The target is a DUF4174 domain-containing protein from Bacteroidota.

Target sequence: MNYLKKILFALPLFGALLGSAQDLSKHKWENRLILLITDDENNSTFKSQIVEFRKDLTGLNERKLIIYQVMPGEYKTGLNGETKIKSSRLYKDYKKSDAGFEVVLLGLDGGVKLQQNELLSLEKLYATIDAMPMRRREIERK

Starting nanobody, numbered sequentially along the chain: QVQLQESGGGLVQAGGSLRLSCAASGSISSFNIMGWYRQAPGKQREFVAISILGSTEYAGSVKGRFTISRDNAKNTVYLQMNSLEPEDTAVYYCNVRFGVLSYWGQGTQVTVSA

Here is the predicted structure of the unmutated complex.
Amino acid sequence: MNYLKKILFALPLFGALLGSAQDLSKHKWENRLILLITDDENNSTFKSQIVEFRKDLTGLNERKLIIYQVMPGEYKTGLNGETKIKSSRLYKDYKKSDAGFEVVLLGLDGGVKLQQNELLSLEKLYATIDAMPMRRREIERK
Amino acid sequence: QVQLQESGGGLVQAGGSLRLSCAASGSISSFNIMGWYRQAPGKQREFVAISILGSTEYAGSVKGRFTISRDNAKNTVYLQMNSLEPEDTAVYYCNVRFGVLSYWGQGTQVTVSA
Repeated sequence: MNYLKKILFALPLFGALLGSAQDLSKHKWENRLILLITDDENNSTFKSQIVEFRKDLTGLNERKLIIYQVMPGEYKTGLNGETKIKSSRLYKDYKKSDAGFEVVLLGLDGGVKLQQNELLSLEKLYATIDAMPMRRREIERK
Repeated sequence: QVQLQESGGGLVQAGGSLRLSCAASGSISSFNIMGWYRQAPGKQREFVAISILGSTEYAGSVKGRFTISRDNAKNTVYLQMNSLEPEDTAVYYCNVRFGVLSYWGQGTQVTVSA
């Protein structure tokens, strides 16, 4: 009697975990992702990174990039941070160093292709992406 | 260029309903973030509802009363607003994103009278 109630009570927790994993998988084979991970929105390297990316929105968009700003308890979308979602998952999953800022590039397959704590120039970003086989196929289809 | 056309605003009595529509023009059908924001006179623009990464989120003040939905074939997002209150009076804006590019509509006025 109580044995069956305990089993049914456990099922909702499993479904919640699957929901979170599916959010990231929807970008596979559609978008490359950049995570701008900062402990503080006033961090000078974080601010400079935003300025660097604003120099060439067309080049970012041609490479199918989507940008998320990731803080310990929330993330924001885009270069302007237009939507704030409460979540610690992205910070926990991707922050790897003690530095106050990191930038992470996820490829179309969802794998980490580049992760560093200094400013990522457009030149280095494009050189990294443009060397990928899937990027070559995108260029040939144009 | 993506142009957004909002419709469905107007004057309604408290307790009433409205449905807002936001159609994106141009060639883009694969927006990954679409949503609604609002701005009351003299206040900052605030988040209302969003469809992001295949899921929806709502501001606490509208949860249970408002429902966002989308029609990907028409590149249109909807906001169904039920049980409207005078505090919902605002200009409602649609926002959509394609890659790193973000687009805003001109807004539609919603006025809820007591």

Nothing here is measured in an assay: every structure and every effect on binding is a model's prediction.

## Candidate 1: I50M+S55N

We begin in the nanobody's CDR2, where I50 rests against target T83 and S55 grazes target K26. The predicted outcome of I50M+S55N is a large loss of binding. The model cannot place this variant reliably, so we have no contacts to explain why, and we keep the starting nanobody as the parent sequence.

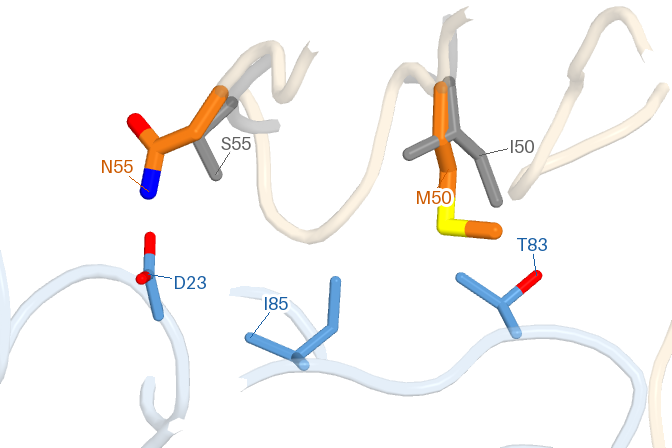
I50M+S55N overlaid on the parent's pose near target D23, T83 and I85, with old side chains gray, new ones orange and target residues blue. Only one of the repeated predictions is pictured each time, with dashes for its possible hydrogen bonds; the discussion ignores those that don't recur across predictions.

## Candidate 2: S55I+S102Y

Next, binder S55, at the edge of target K26, changes along with CDR3's S102, which hydrogen-bonds to target E82. Computed binding is far weaker than that of the parent sequence. No dependable structure emerges. Larger side chains may fit poorly in place of these serines, but we cannot say which matters.

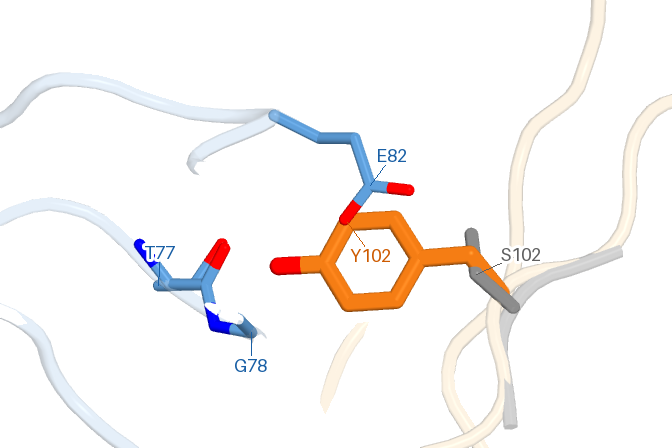
S102Y overlaid on the parent's pose, near target T77, G78 and E82.

## Candidate 3: S55N+V100Y

Unlike the lightly engaged S55, binder V100 nestles among target L57, L60, N61 and I67, its backbone hydrogen-bonding to N61 and L65. For S55N+V100Y, predicted affinity falls sharply. The pose is uncertain, though one plausible reading is that tyrosine overfills valine's largely hydrophobic niche.

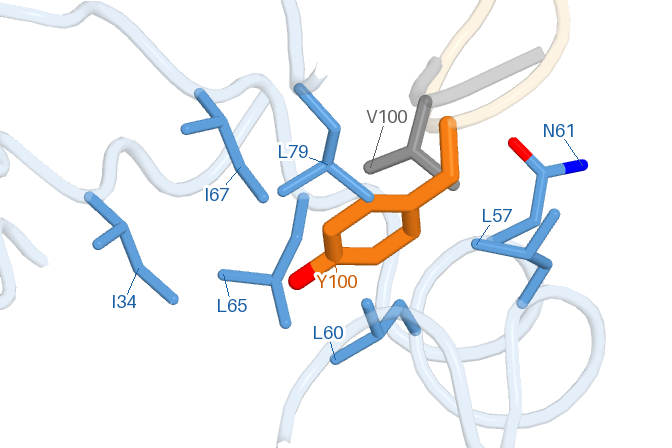
V100Y overlaid on the parent's pose, among target L57, L60, N61, L65 and I67.

## Candidate 4: G99L

One position earlier in CDR3, G99 only brushes target N61, L65 and I66. Checked in silico, G99L looks like a major upgrade. The leucine lies against all three and reaches target K64 too, probably burying surface that glycine, with no side chain, leaves uncovered. We carry G99L into the parent sequence.

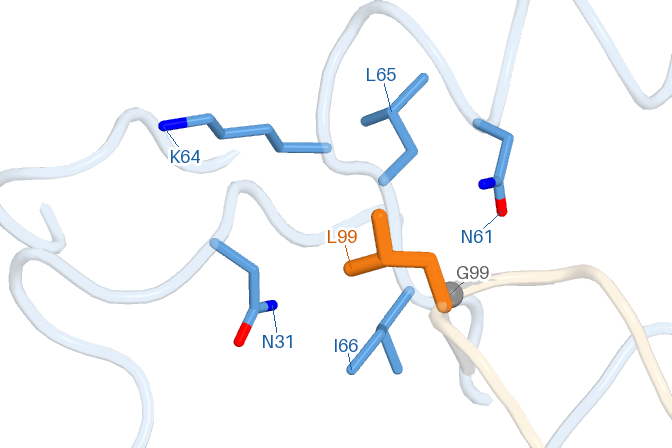
G99L with target N31, N61, K64, L65 and I66.

## Candidate 5: V100Y+S102N

Binder V100 still occupies its niche by target L57 and L60, while binder S102 now only skims target E82. With V100Y+S102N in place, we expect the target to be engaged much worse than by the parent sequence. The model settles on no trustworthy arrangement. Tyrosine's bulk is again a suspect, though S102N could contribute.

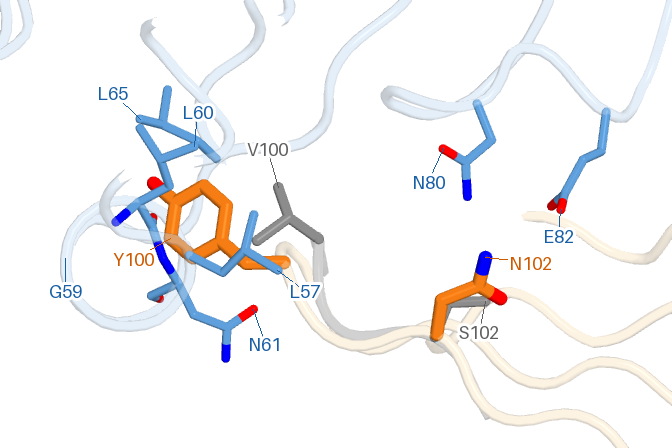
V100Y+S102N overlaid on the parent's pose, near target L57, L60, N61 and E82.

## Candidate 6: S55V+V100L

Binder S55 now leans on target K26, and binder V100 contacts target L57, L60, N61 and I67. The modelled outcome of S55V+V100L is a heavy loss of binding, with no reliable complex to inspect. Leucine is hydrophobic too, so the niche may be selective for shape, but losing serine's hydroxyl could also be responsible.

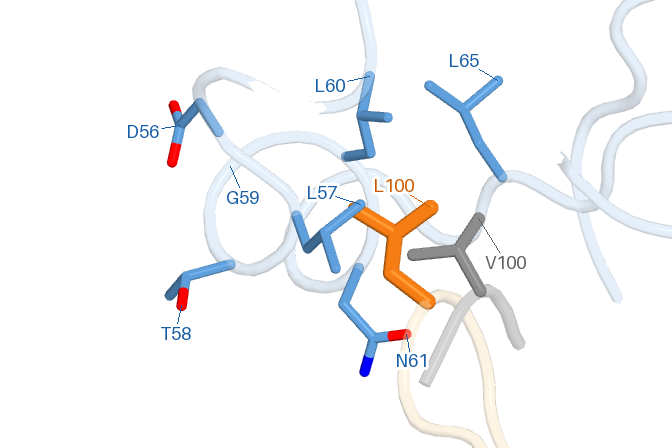
V100L overlaid on the parent's pose, beside target L57, L60, N61 and L65.

## Candidate 7: G54K+E57N

Back in CDR2, G54 has no lasting contact with the target, and E57 touches target I85. When we assess G54K+E57N, its predicted binding is stronger than that of the parent sequence. Binder K54 finds no consistent partner and N57 still touches target I85, so the contacts do not explain the gain. A more positive loop might help, but that is conjecture. Both substitutions go forward.

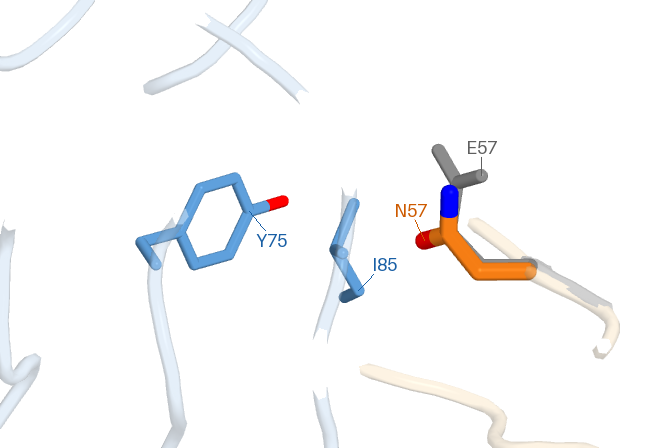
E57N with target Y75 and I85.

## Candidate 8: I50M+S102N

In the new parent sequence, I50 sits against target T83, and binder S102 makes no persistent contact. For I50M+S102N, computed affinity drops steeply. The variant's placement is too uncertain to show a cause, and we cannot separate the two substitutions.

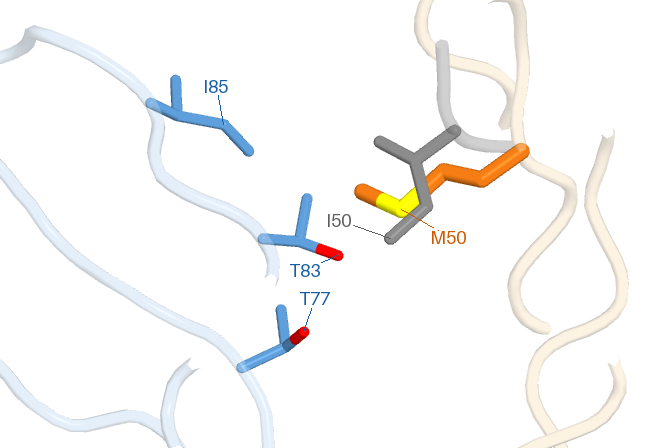
I50M with target T77, T83 and I85.

## Candidate 9: R97V+L99H

In CDR3, R97 hydrogen-bonds to target T77, including its backbone, while L99 covers target N61, K64, L65 and I66. In silico, R97V+L99H looks like a severe downgrade.

Valine cannot make arginine's side-chain hydrogen bonds, and it keeps no stable contact. Histidine bonds to target N31 and retains N61 and K64, but lets go of L65 and I66. Elsewhere, binder I33, F98 and V100 pick up contacts, while I52 and S55 stop packing against target K26 and V100 loses its backbone bond to target N61. Losing the arginine anchor is a plausible cause, although histidine may share the blame.

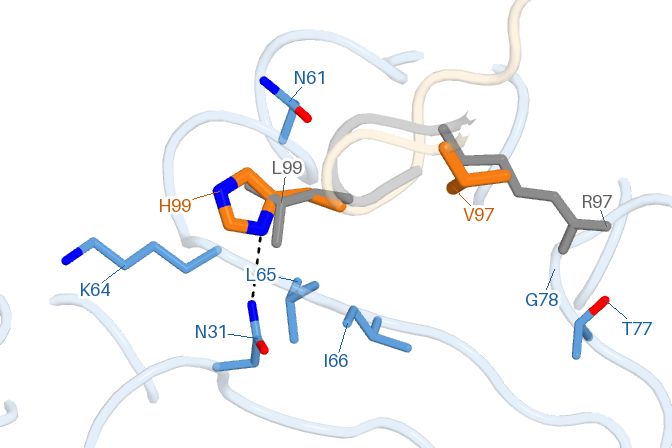
R97V+L99H with target N31, N61, K64, L65, I66 and T77.

## Candidate 10: I50M+S55N

Our opening pair returns on the current parent sequence, where I50 meets target T83 and S55 both touches and hydrogen-bonds to target K26. With I50M+S55N, the target is predicted to be engaged less well. Methionine spreads across target T77, T83 and I85, while asparagine stays against K26 without the hydrogen bond. That lost bond may be the cost. Notice that a wider footprint does not guarantee a better design.

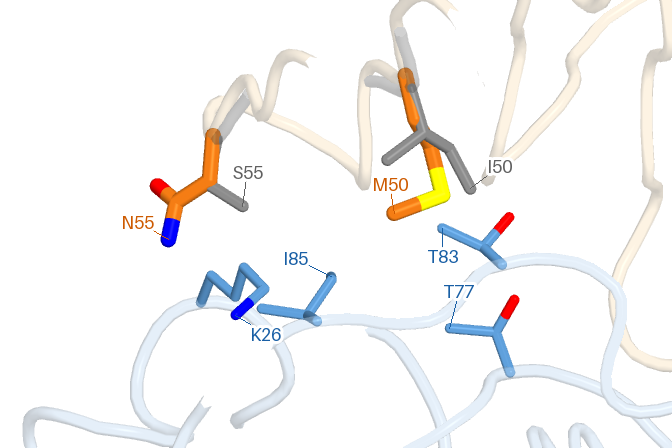
I50M+S55N with target K26, T77, T83 and I85.

## Candidate 11: S55N+V100Y

This pair also recurs, now with binder S55 bonded to target K26 and binder V100 still tucked against target L57, L60, N61 and I67. The computed outcome is a large loss of binding. The model offers no credible pose, but crowding at position 100 and a lost serine bond could both play a part.

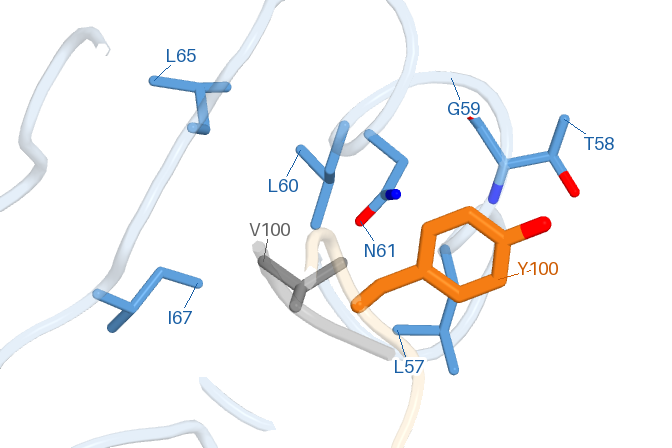
V100Y overlaid on the parent's pose, near target L57, L60, N61, L65 and I67.

## Candidate 12: N57K+L99G

Binder N57 lies against target I85, and binder L99 spans target N61, K64, L65 and I66. Modelled binding of N57K+L99G is much weaker than that of the parent sequence. We get no dependable contacts, but returning to glycine undoes the substitution that helps so much in candidate 4, which likely explains part of the drop. The lysine's own effect is unknown.

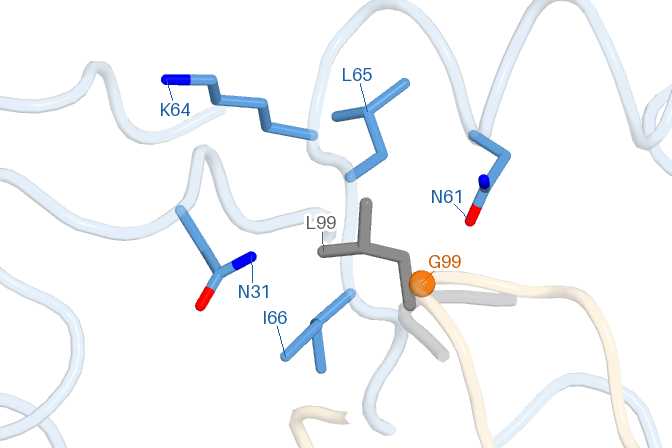
L99G with target N31, N61, K64, L65 and I66.

## Candidate 13: S55N+L101R

Here binder S55, the partner of target K26, changes with CDR3's L101, which touches target N61 and bonds to it through the backbone. For S55N+L101R, expected affinity falls a long way, and the binding mode is unresolved. Charge may be unwelcome at position 101. Yet every candidate containing S55N has fared poorly, so arginine cannot be singled out.

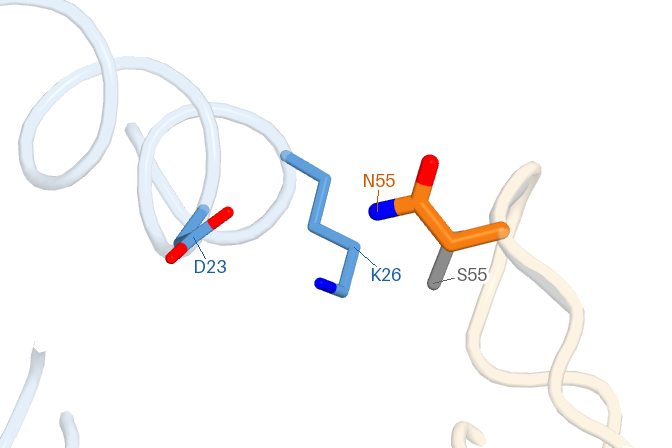
S55N overlaid on the parent's pose, beside target D23 and K26.

## Candidate 14: V100Y

Now binder V100 changes alone, amid target L57, L60, N61 and I67. Checked computationally, V100Y looks like a major downgrade. Again the model cannot seat the nanobody with confidence, and this time tyrosine alone is responsible. Its large ring and polar tip probably do not suit a site that holds compact, nonpolar valine.

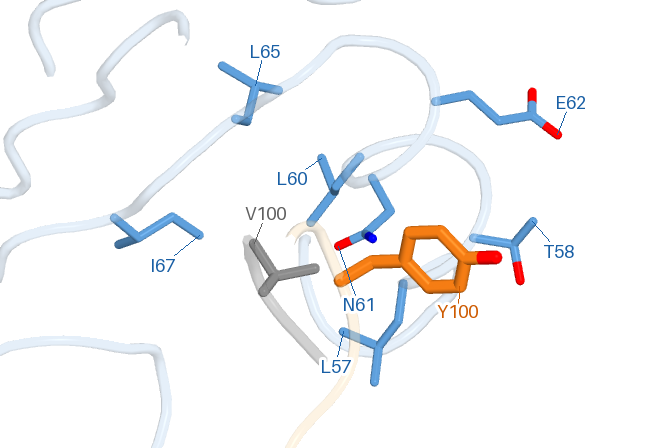
V100Y overlaid on the parent's pose, with target L57, L60, N61, E62, L65 and I67.

## Candidate 15: K54R+L99F

Binder K54 has no regular partner, while binder L99 rests on target N61, K64, L65 and I66. With K54R+L99F in place, the model has the target engaged better than by the parent sequence.

Arginine lies along target K26 and hydrogen-bonds to its backbone. Phenylalanine keeps target N61 and K64, trading L65 and I66 for N31. Binder I33, L53 and F98 gain contacts with target I66, E30 and N61, respectively, although binder V100 and L101 lose their backbone bonds to N61. Arginine's reach and the ring's broad face may both help, and we keep the pair without crediting either alone.

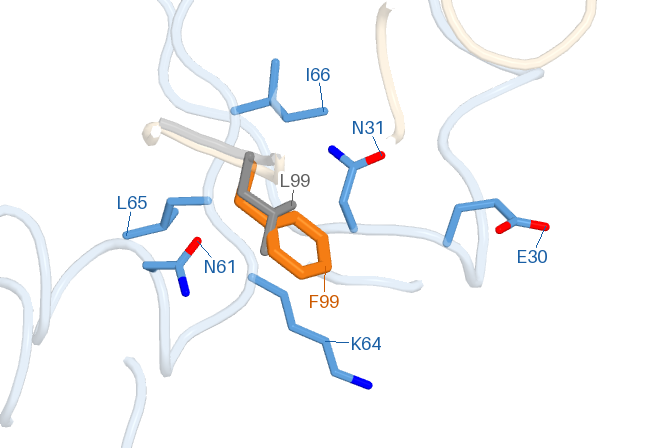
L99F with target E30, N31, N61, K64, L65 and I66.

## What this target wants

Our best design is G54R+E57N+G99F relative to the starting nanobody, and it is predicted to bind far better, with a confidently modelled interface.

Final sequence: QVQLQESGGGLVQAGGSLRLSCAASGSISSFNIMGWYRQAPGKQREFVAISILRSTNYAGSVKGRFTISRDNAKNTVYLQMNSLEPEDTAVYYCNVRFFVLSYWGQGTQVTVSA

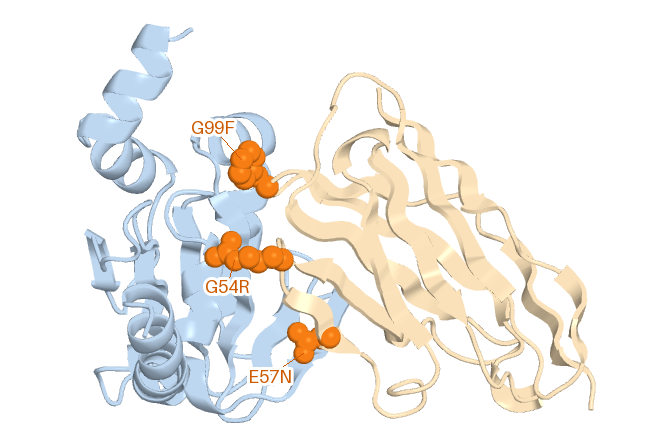
The whole final complex, with the target pale blue, the binder pale orange and side chains that differ from the start as orange spheres.

The predictions favor a CDR3 with a substantial hydrophobic side chain at position 99, against target N61 and K64. Leucine helps on its own, and phenylalanine works alongside R54. Next door they favor compact V100, fitted among target L57, L60, L65 and I67. The best design also retains L101 against target N61, and R97, which hydrogen-bonds to target T77 and T83 and forms a salt bridge with E82.

In CDR2, they favor hydrogen-bonding R54 and S55 at target K26, I50 against target T83, and neutral N57 beside target I85, though all that evidence comes from paired substitutions.

The clearest things to avoid are glycine at binder position 99 and tyrosine at 100. The predictions also discourage the tested pairs that replace binder I50, S55, R97, L101 or S102, without telling us what each substitution costs alone.